User: The target is the bacterial flagellar secretion chaperone FliS.

Target sequence: MEANYFRYGETELKTSNPTKIILLLYDGAITFLKRSIEYAEKGDIKNKNIYANKARDIIVELNNSLNLEAGGEIARGLRRLYFFMDRHLMQASWNNDLKGLKDVAKLLASLREAWEDVYRQSPQIGSPDVTASRGITI

Starting binder: MRTFKSIVARTSRRFKRKIRKIEKKFGKNSRRARRLRRRFRFFLLMAKLLAGVENFDDDDLDELEDMFEDLLDDD

Structure prediction before any mutation:
């Protein structure tokens, strides 16, 4: 049984498993985007921007976690996808584009659900350097 | 006029042709064939994820073509 296999409810927060840390980052970014969307729907532009930028910070951390040398073309492809997400969030936030925020949130959620398949195809895709970071609230 | 769907369709055909050539030349179970099939699966995943985005401007399409070309190229 691999250490990254999900067990319901018991050790998830205490593990230093690289996959678990990455999934926590995805979940954080998704939560921030959902909050940004809620504020945008209320017309609260300041908080919409704050939470969009918090999600972008997490996407930067995901990008920084990639092992481009060992992860090969899959890691490079994922890096390009993270750049795409960041650019679209920047544009959506600047233009007050609620649909753009929702598009990126859907994309990030779908990638989160597919992460085990990505990791299985390239187990060296990332490293968990972000575990010591105080910039990510988990 | 290029579209996201046309780029995906063309890239998929190019992957399939390259996989057939590599499998014929090196064998279906060769490391080269397995690596190329893994990249094809990842391409299909990315195309599926991106299909949810309703509008792509020209800069988006340029970036997507570059991404897909990198996956096709052997390095």
């Amino acid at each position: 049984m691999e250490a990254n296999y999900f067990r319901y409810g018991e050790t998830e927060l205490k593990t230093s498993n690289p996959t678990k840390i990455i999934l926590l980052l995805y979940d954080g970014a998704i939560t921030f985007l959902k909050r940004s969307i809620e504020y945008a729907e209320k017309g609260d532009i300041k908080n919409k921007n704050i939470y969009a930028n918090k999600a972008r910070d997490i996407i930067v951390e995901l990008n920084n976690s990639l092992n481009l040398e060992a992860g090969g073309e899959i890691a490079r492809g994922l890096r390009r996808l993270y750049f795409f997400m960041d650019r679209h969030l920047m544009q959506a936030s600047w233009n007050n584009d609620l649909k753009g925020l929702k598009d990126v949130a859907k994309l990030l959620a779908s990638l989160r659900e597919a992460w085990e398949d990505v990791y299985r195809q390239s187990p060296q895709i990332g490293s968990p350097d972000v575990t010591a970071s105080r910039g990510i609230t988990i | 006029m290029r579209t996201f769907k046309s780029i995906v369709a063309r890239t998929s055909r190019r992957f399939k042709r390259k996989i057939r050539k590599i499998e014929k030349k090196f064998g279906k179970n060769s490391r080269r064939a397995r690596r190329l099939r893994r990249r094809f699966r990842f391409f299909l995943l990315m195309a599926k994820l991106l299909a949810g985005v309703e509008n792509f401007d020209d800069d988006d399409l340029d970036e997507l073509e570059d991404m897909f070309e990198d996956l096709l190229d052997d390095d």

Reply: All structures and binding outcomes here are computed predictions, not laboratory measurements.

User: In the first round, is the binder predicted to bind worse after E54H?

Reply: No, it is predicted to bind better. The starting design has no reliable placement on FliS. With H54, this binder loop rests against target K99 and D103, hydrogen bonding to D103 through both side chain and backbone. Removing a negative charge near D103 plausibly helps. E54H enters the baseline.

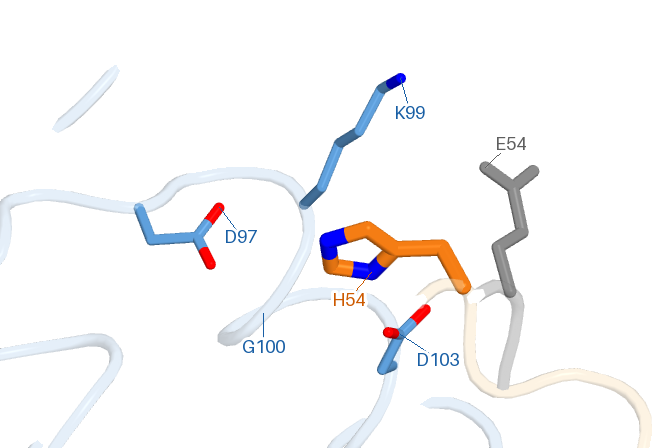
E54H near target K99 and D103, with the old side chain gray, the new one orange and target residues blue. Here and below, any dashes link polar atoms that lie close in one sampled model; some don't hold up in repeat predictions, and the text doesn't count them.

User: Suppose D60N were present. Would the modelled binding be poorer?

Reply: Yes, poorer. D60, in the binder's third helix, lies against target F84 and forms a salt bridge with R87. Asparagine has a similar shape but no charge, and the binder's placement becomes uncertain, suggesting that the charge matters. D60 stays.

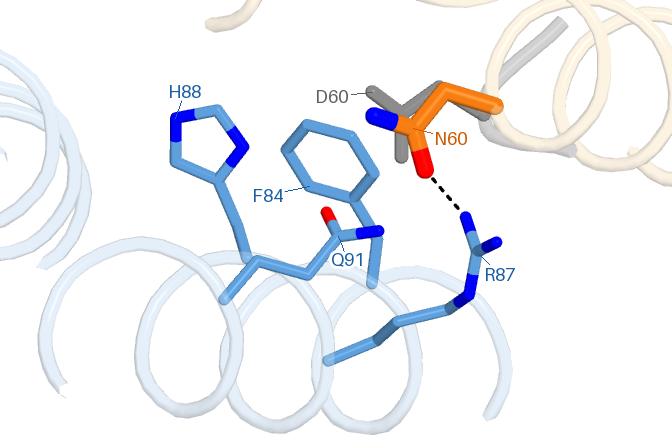
D60N near target F84, R87 and H88.

User: Is F42Y a predicted improvement over the baseline?

Reply: No, it is a large step backward. F42, in the binder's second helix, nestles among target I74, G77, L78 and V118. With tyrosine, no dependable pose emerges. This greasy patch probably accommodates the added hydroxyl poorly, so F42 remains.

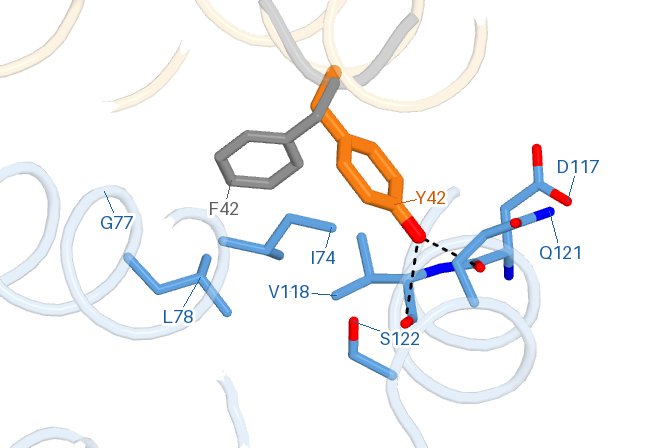
F42Y among target I74, G77, L78 and V118.

User: Is predicted binding worse or better with L49F?

Reply: Worse. L49, on the second helix, sits against target S110 and L111. Phenylalanine keeps both and also reaches A114, so lost contacts don't explain the result. The ring may simply fit less comfortably. Leucine stays.

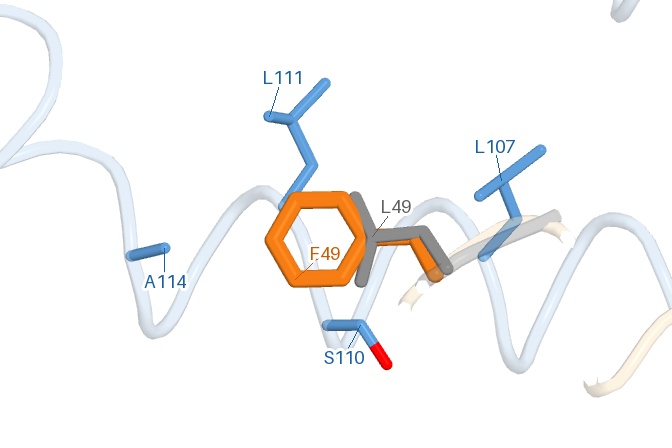
L49F beside target S110, L111 and A114.

User: Is F42D bad news for modelled binding?

Reply: Yes, it suffers badly. The ring's packing against target I74, G77, L78 and V118 gives way to an unresolved pose. Aspartate would bring a charge to a nonpolar patch while filling less of it. Like tyrosine, it is dropped.

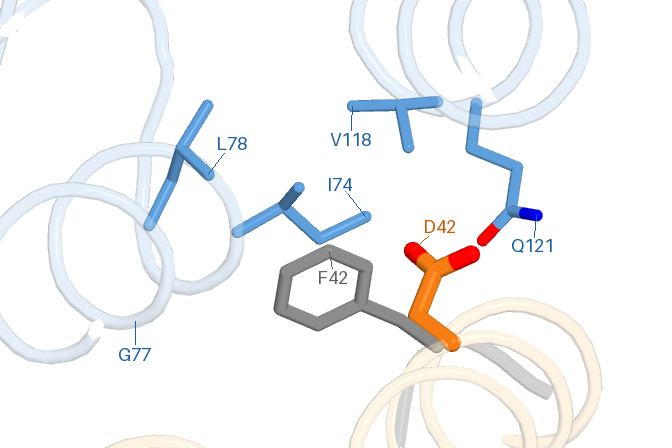
F42D laid onto the earlier pose, near target I74, G77, L78 and V118.

User: Good or bad for predicted binding: L45I?

Reply: Very good. Leucine touches target A114, whereas isoleucine lies against D117 and V118. Along the same helix, binder R39 now meets target I74, and binder R41 gains a salt bridge with D117 and contact with Q121. Branching closer to the backbone may seat the whole helix better. L45I joins the baseline.

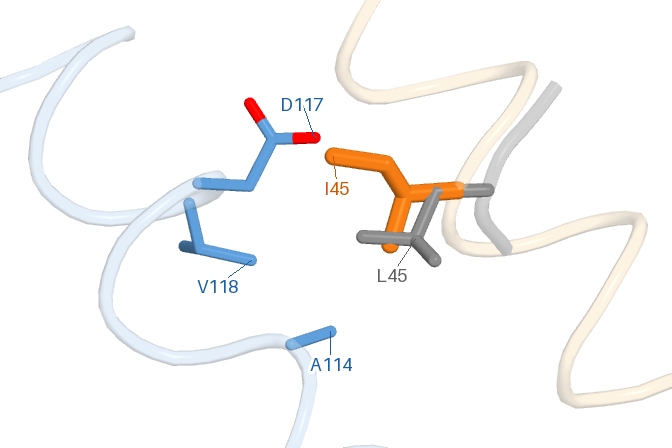
L45I beside target A114, D117 and V118.

User: Does the model have it binding worse after D70N?

Reply: No, the prediction is about the same. D70, on the third helix, forms a salt bridge with target R80, while asparagine only grazes R80 and E73. That bridge appears dispensable, but with nothing gained, D70 stays.

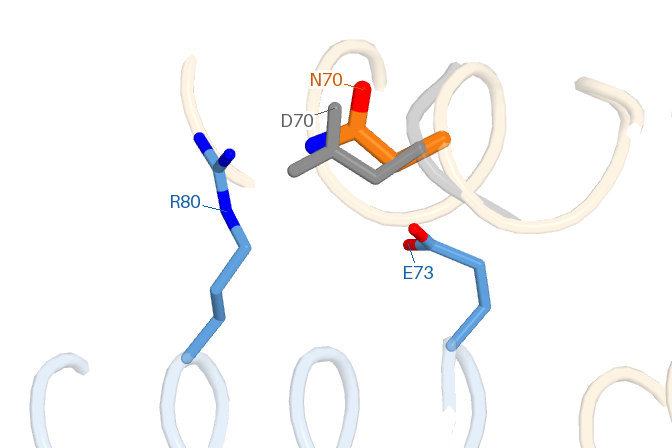
D70N near target E73 and R80.

User: With I45A, would we expect a poorer binder?

Reply: Yes, a much poorer one in the model. Isoleucine covers target D117 and V118, but alanine makes no lasting contact. Binder R38 also loses its hold on target Q121, and binder R41 its bridge to D117. Alanine is probably too small to support this stretch of helix. I45 remains.

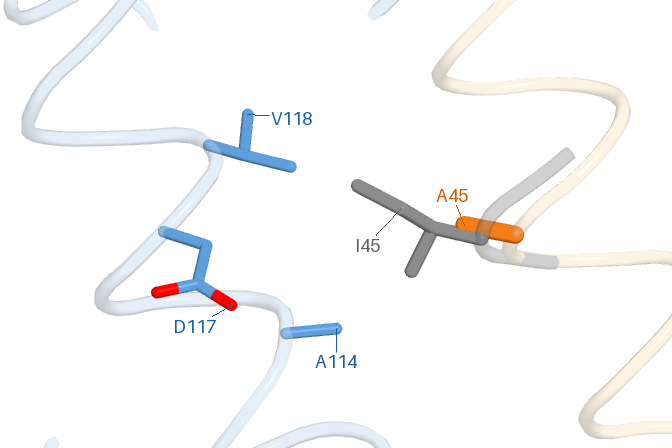
I45A near target A114, D117 and V118.

User: Does R41I improve on the baseline in the predictions?

Reply: No, it is a major setback. R41 pairs with target D117 and leans on Q121. Isoleucine is shorter and uncharged, seemingly a poor match for these polar partners, and the binder has no convincing pose. Arginine stays.

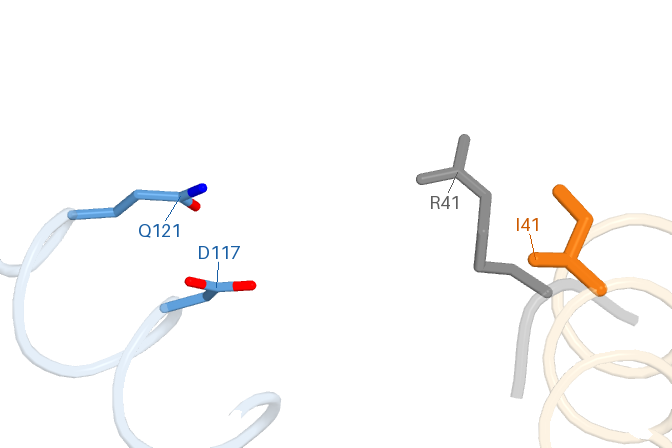
R41I near target D117 and Q121.

User: Is computed binding worse or better with D59S?

Reply: Neither; it is essentially unchanged. D59, on the third helix, only brushes target R87, and serine has no consistent partner, so the position seems peripheral. The bridge from binder R41 to target D117 also disappears, without apparent cost. The baseline keeps D59.

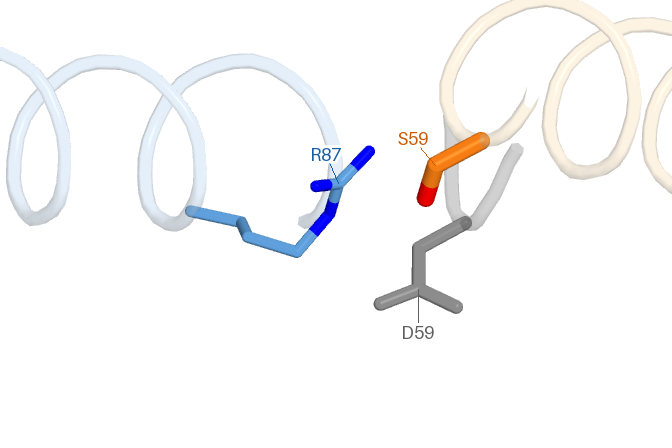
D59S near target R87.

User: Is R41E bad news for predicted binding?

Reply: Yes, it suffers. Glutamate still touches target Q121 but loses the salt bridge and brings a like charge toward D117. Yet it costs less than isoleucine, and D59S loses the bridge harmlessly, so a long polar side chain may matter alongside the charge. R41 stays.

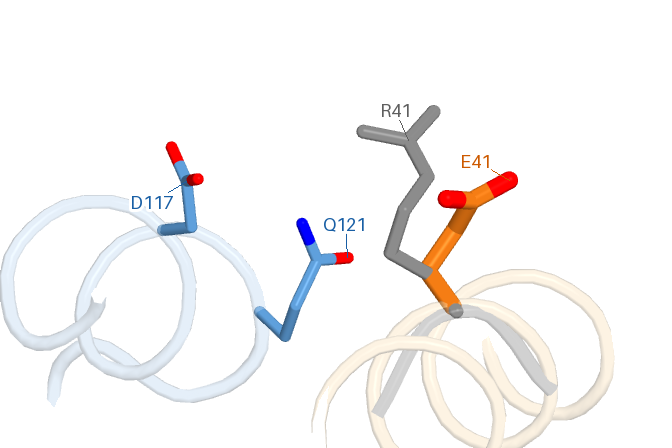
R41E near target D117 and Q121.

User: Good or bad in the model: F42Y, now with I45 present?

Reply: Very bad. Phenylalanine still sits among target I74, G77, L78 and V118, and tyrosine again leaves the placement uncertain. The improved neighbor evidently doesn't make the hydroxyl acceptable. F42 is retained.

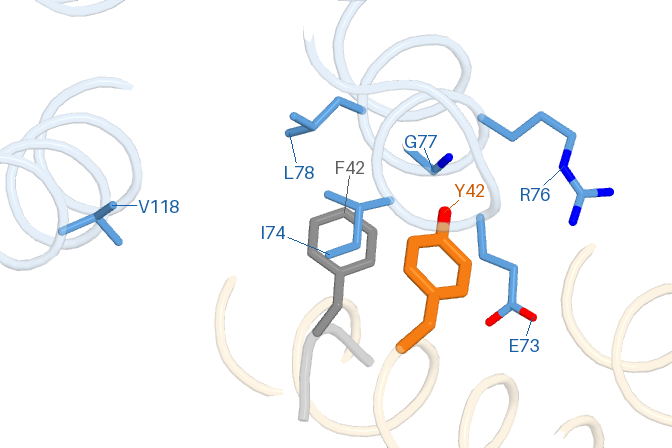
F42Y in the I45 baseline, near target I74, G77, L78 and V118.

User: Is the binder expected to bind worse after D60V?

Reply: Yes, the prediction is far worse. In this baseline, D60 touches target F84 and H88, hydrogen bonds to H88 and pairs with R87. Valine's side chain can form neither polar link, and no reliable pose remains. As with asparagine, losing the charge is a likely cause. D60 stays.

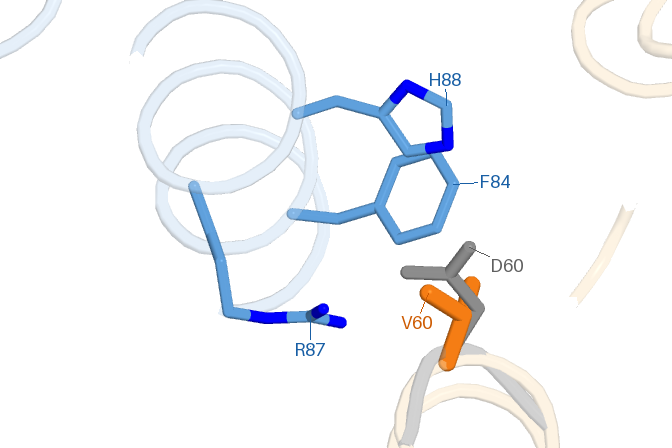
D60V laid onto the earlier pose, near target F84, R87 and H88.

User: Suppose we had L50V. Would predicted binding be poorer?

Reply: Yes, much poorer. L50, on the second helix, spans target L81, F84 and L107, while valine reaches only F84. Binder I45 also loses target V118, and binder R41 its bridge to D117. This hydrophobic patch seems to need leucine's reach, so L50 remains.

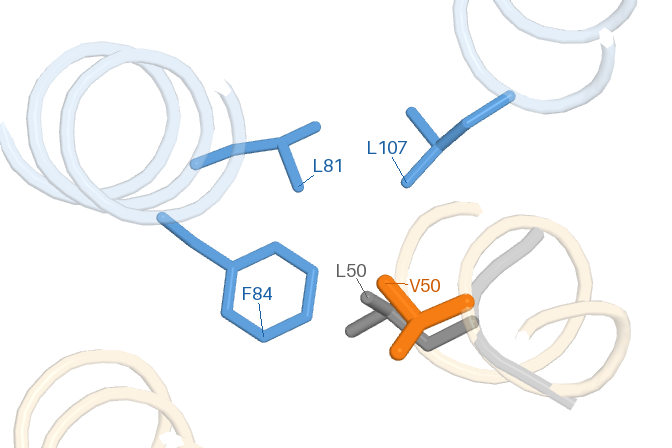
L50V near target L81, F84 and L107.

User: Is D57N a modelled improvement over the baseline?

Reply: No, it is on par. D57, in the binder's loop, makes only glancing contact with target R87, and asparagine has no regular contact. This charge appears to contribute little. The baseline is unchanged.

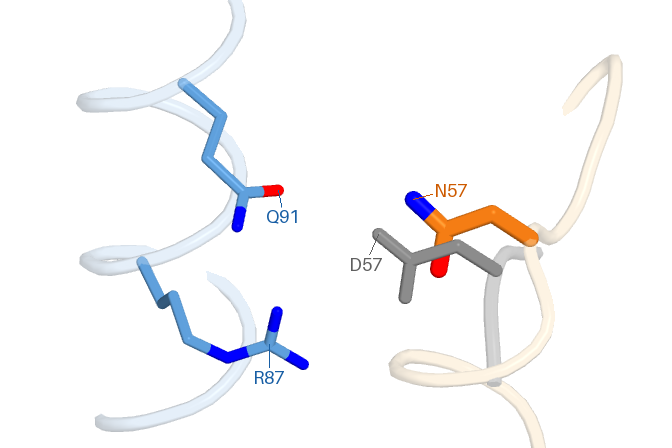
D57N near target R87 and Q91.

User: Does predicted binding get worse or better with L64F?

Reply: Much better. Both side chains rest on target F84 from the third helix, but phenylalanine offers a broader, aromatic surface that may fit it more closely. Binder L71 also gains contact with target I74, suggesting that the helix settles differently, though binder D70 comes near the like-charged target E73. L64F is carried forward.

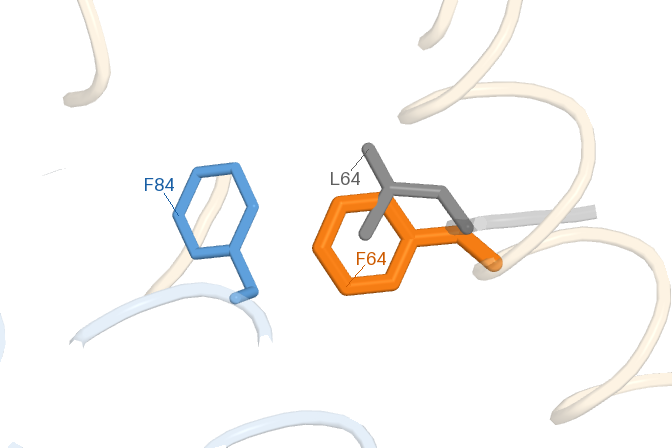
L64F beside target F84.

User: Is I45N bad news for computed binding?

Reply: Yes, it suffers greatly. The pose shifts, and asparagine touches and hydrogen bonds to target Y8 instead of covering D117 and V118. Binder R38 loses target Q121, and binder R41 its bridge to D117. New links from binder R39 to target E73, and from binder D57 to target R87 and Q91, don't compensate. The original seating probably needs a well-shaped hydrophobic residue here, so I45 stays.

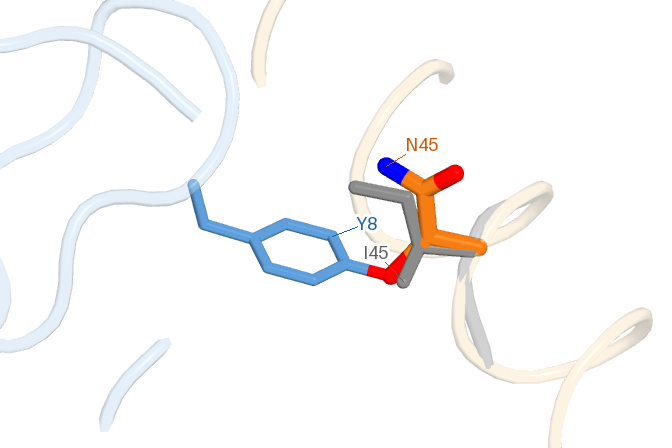
I45N near target Y8, with the old binder laid onto the new pose.

User: Which design comes out best, and what does FliS want from a binder?

Reply: The best combines E54H, L45I and L64F. It has a confidently modelled interface and is predicted to bind far better than the start.

Final binder: MRTFKSIVARTSRRFKRKIRKIEKKFGKNSRRARRLRRRFRFFLIMAKLLAGVHNFDDDDLDEFEDMFEDLLDDD

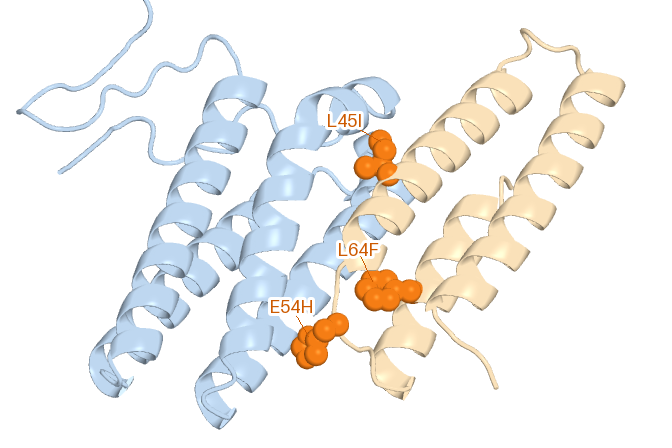
The final complex, with the target pale blue, the binder pale orange and side chains that differ from the start as orange spheres.

The predictions favor a closely fitted hydrophobic core. On the binder's second helix, that means F42 against target I74, G77, L78 and V118, I45 against D117 and V118, L49 against S110 and L111, and L50 across L81, F84 and L107. On the third helix, aromatic F64 suits target F84.

Around that core, they favor the long, positive binder R41 by target D117 and Q121, binder H54 hydrogen bonding to target D103, and acidic binder D60 by target R87. The binder's charges at 57, 59 and 70 can each be removed with little predicted effect.

They argue against a hydroxyl or charge at binder position 42, a small or polar residue at 45, a bulky ring at 49, a shorter side chain at 50, and giving up R41 or D60.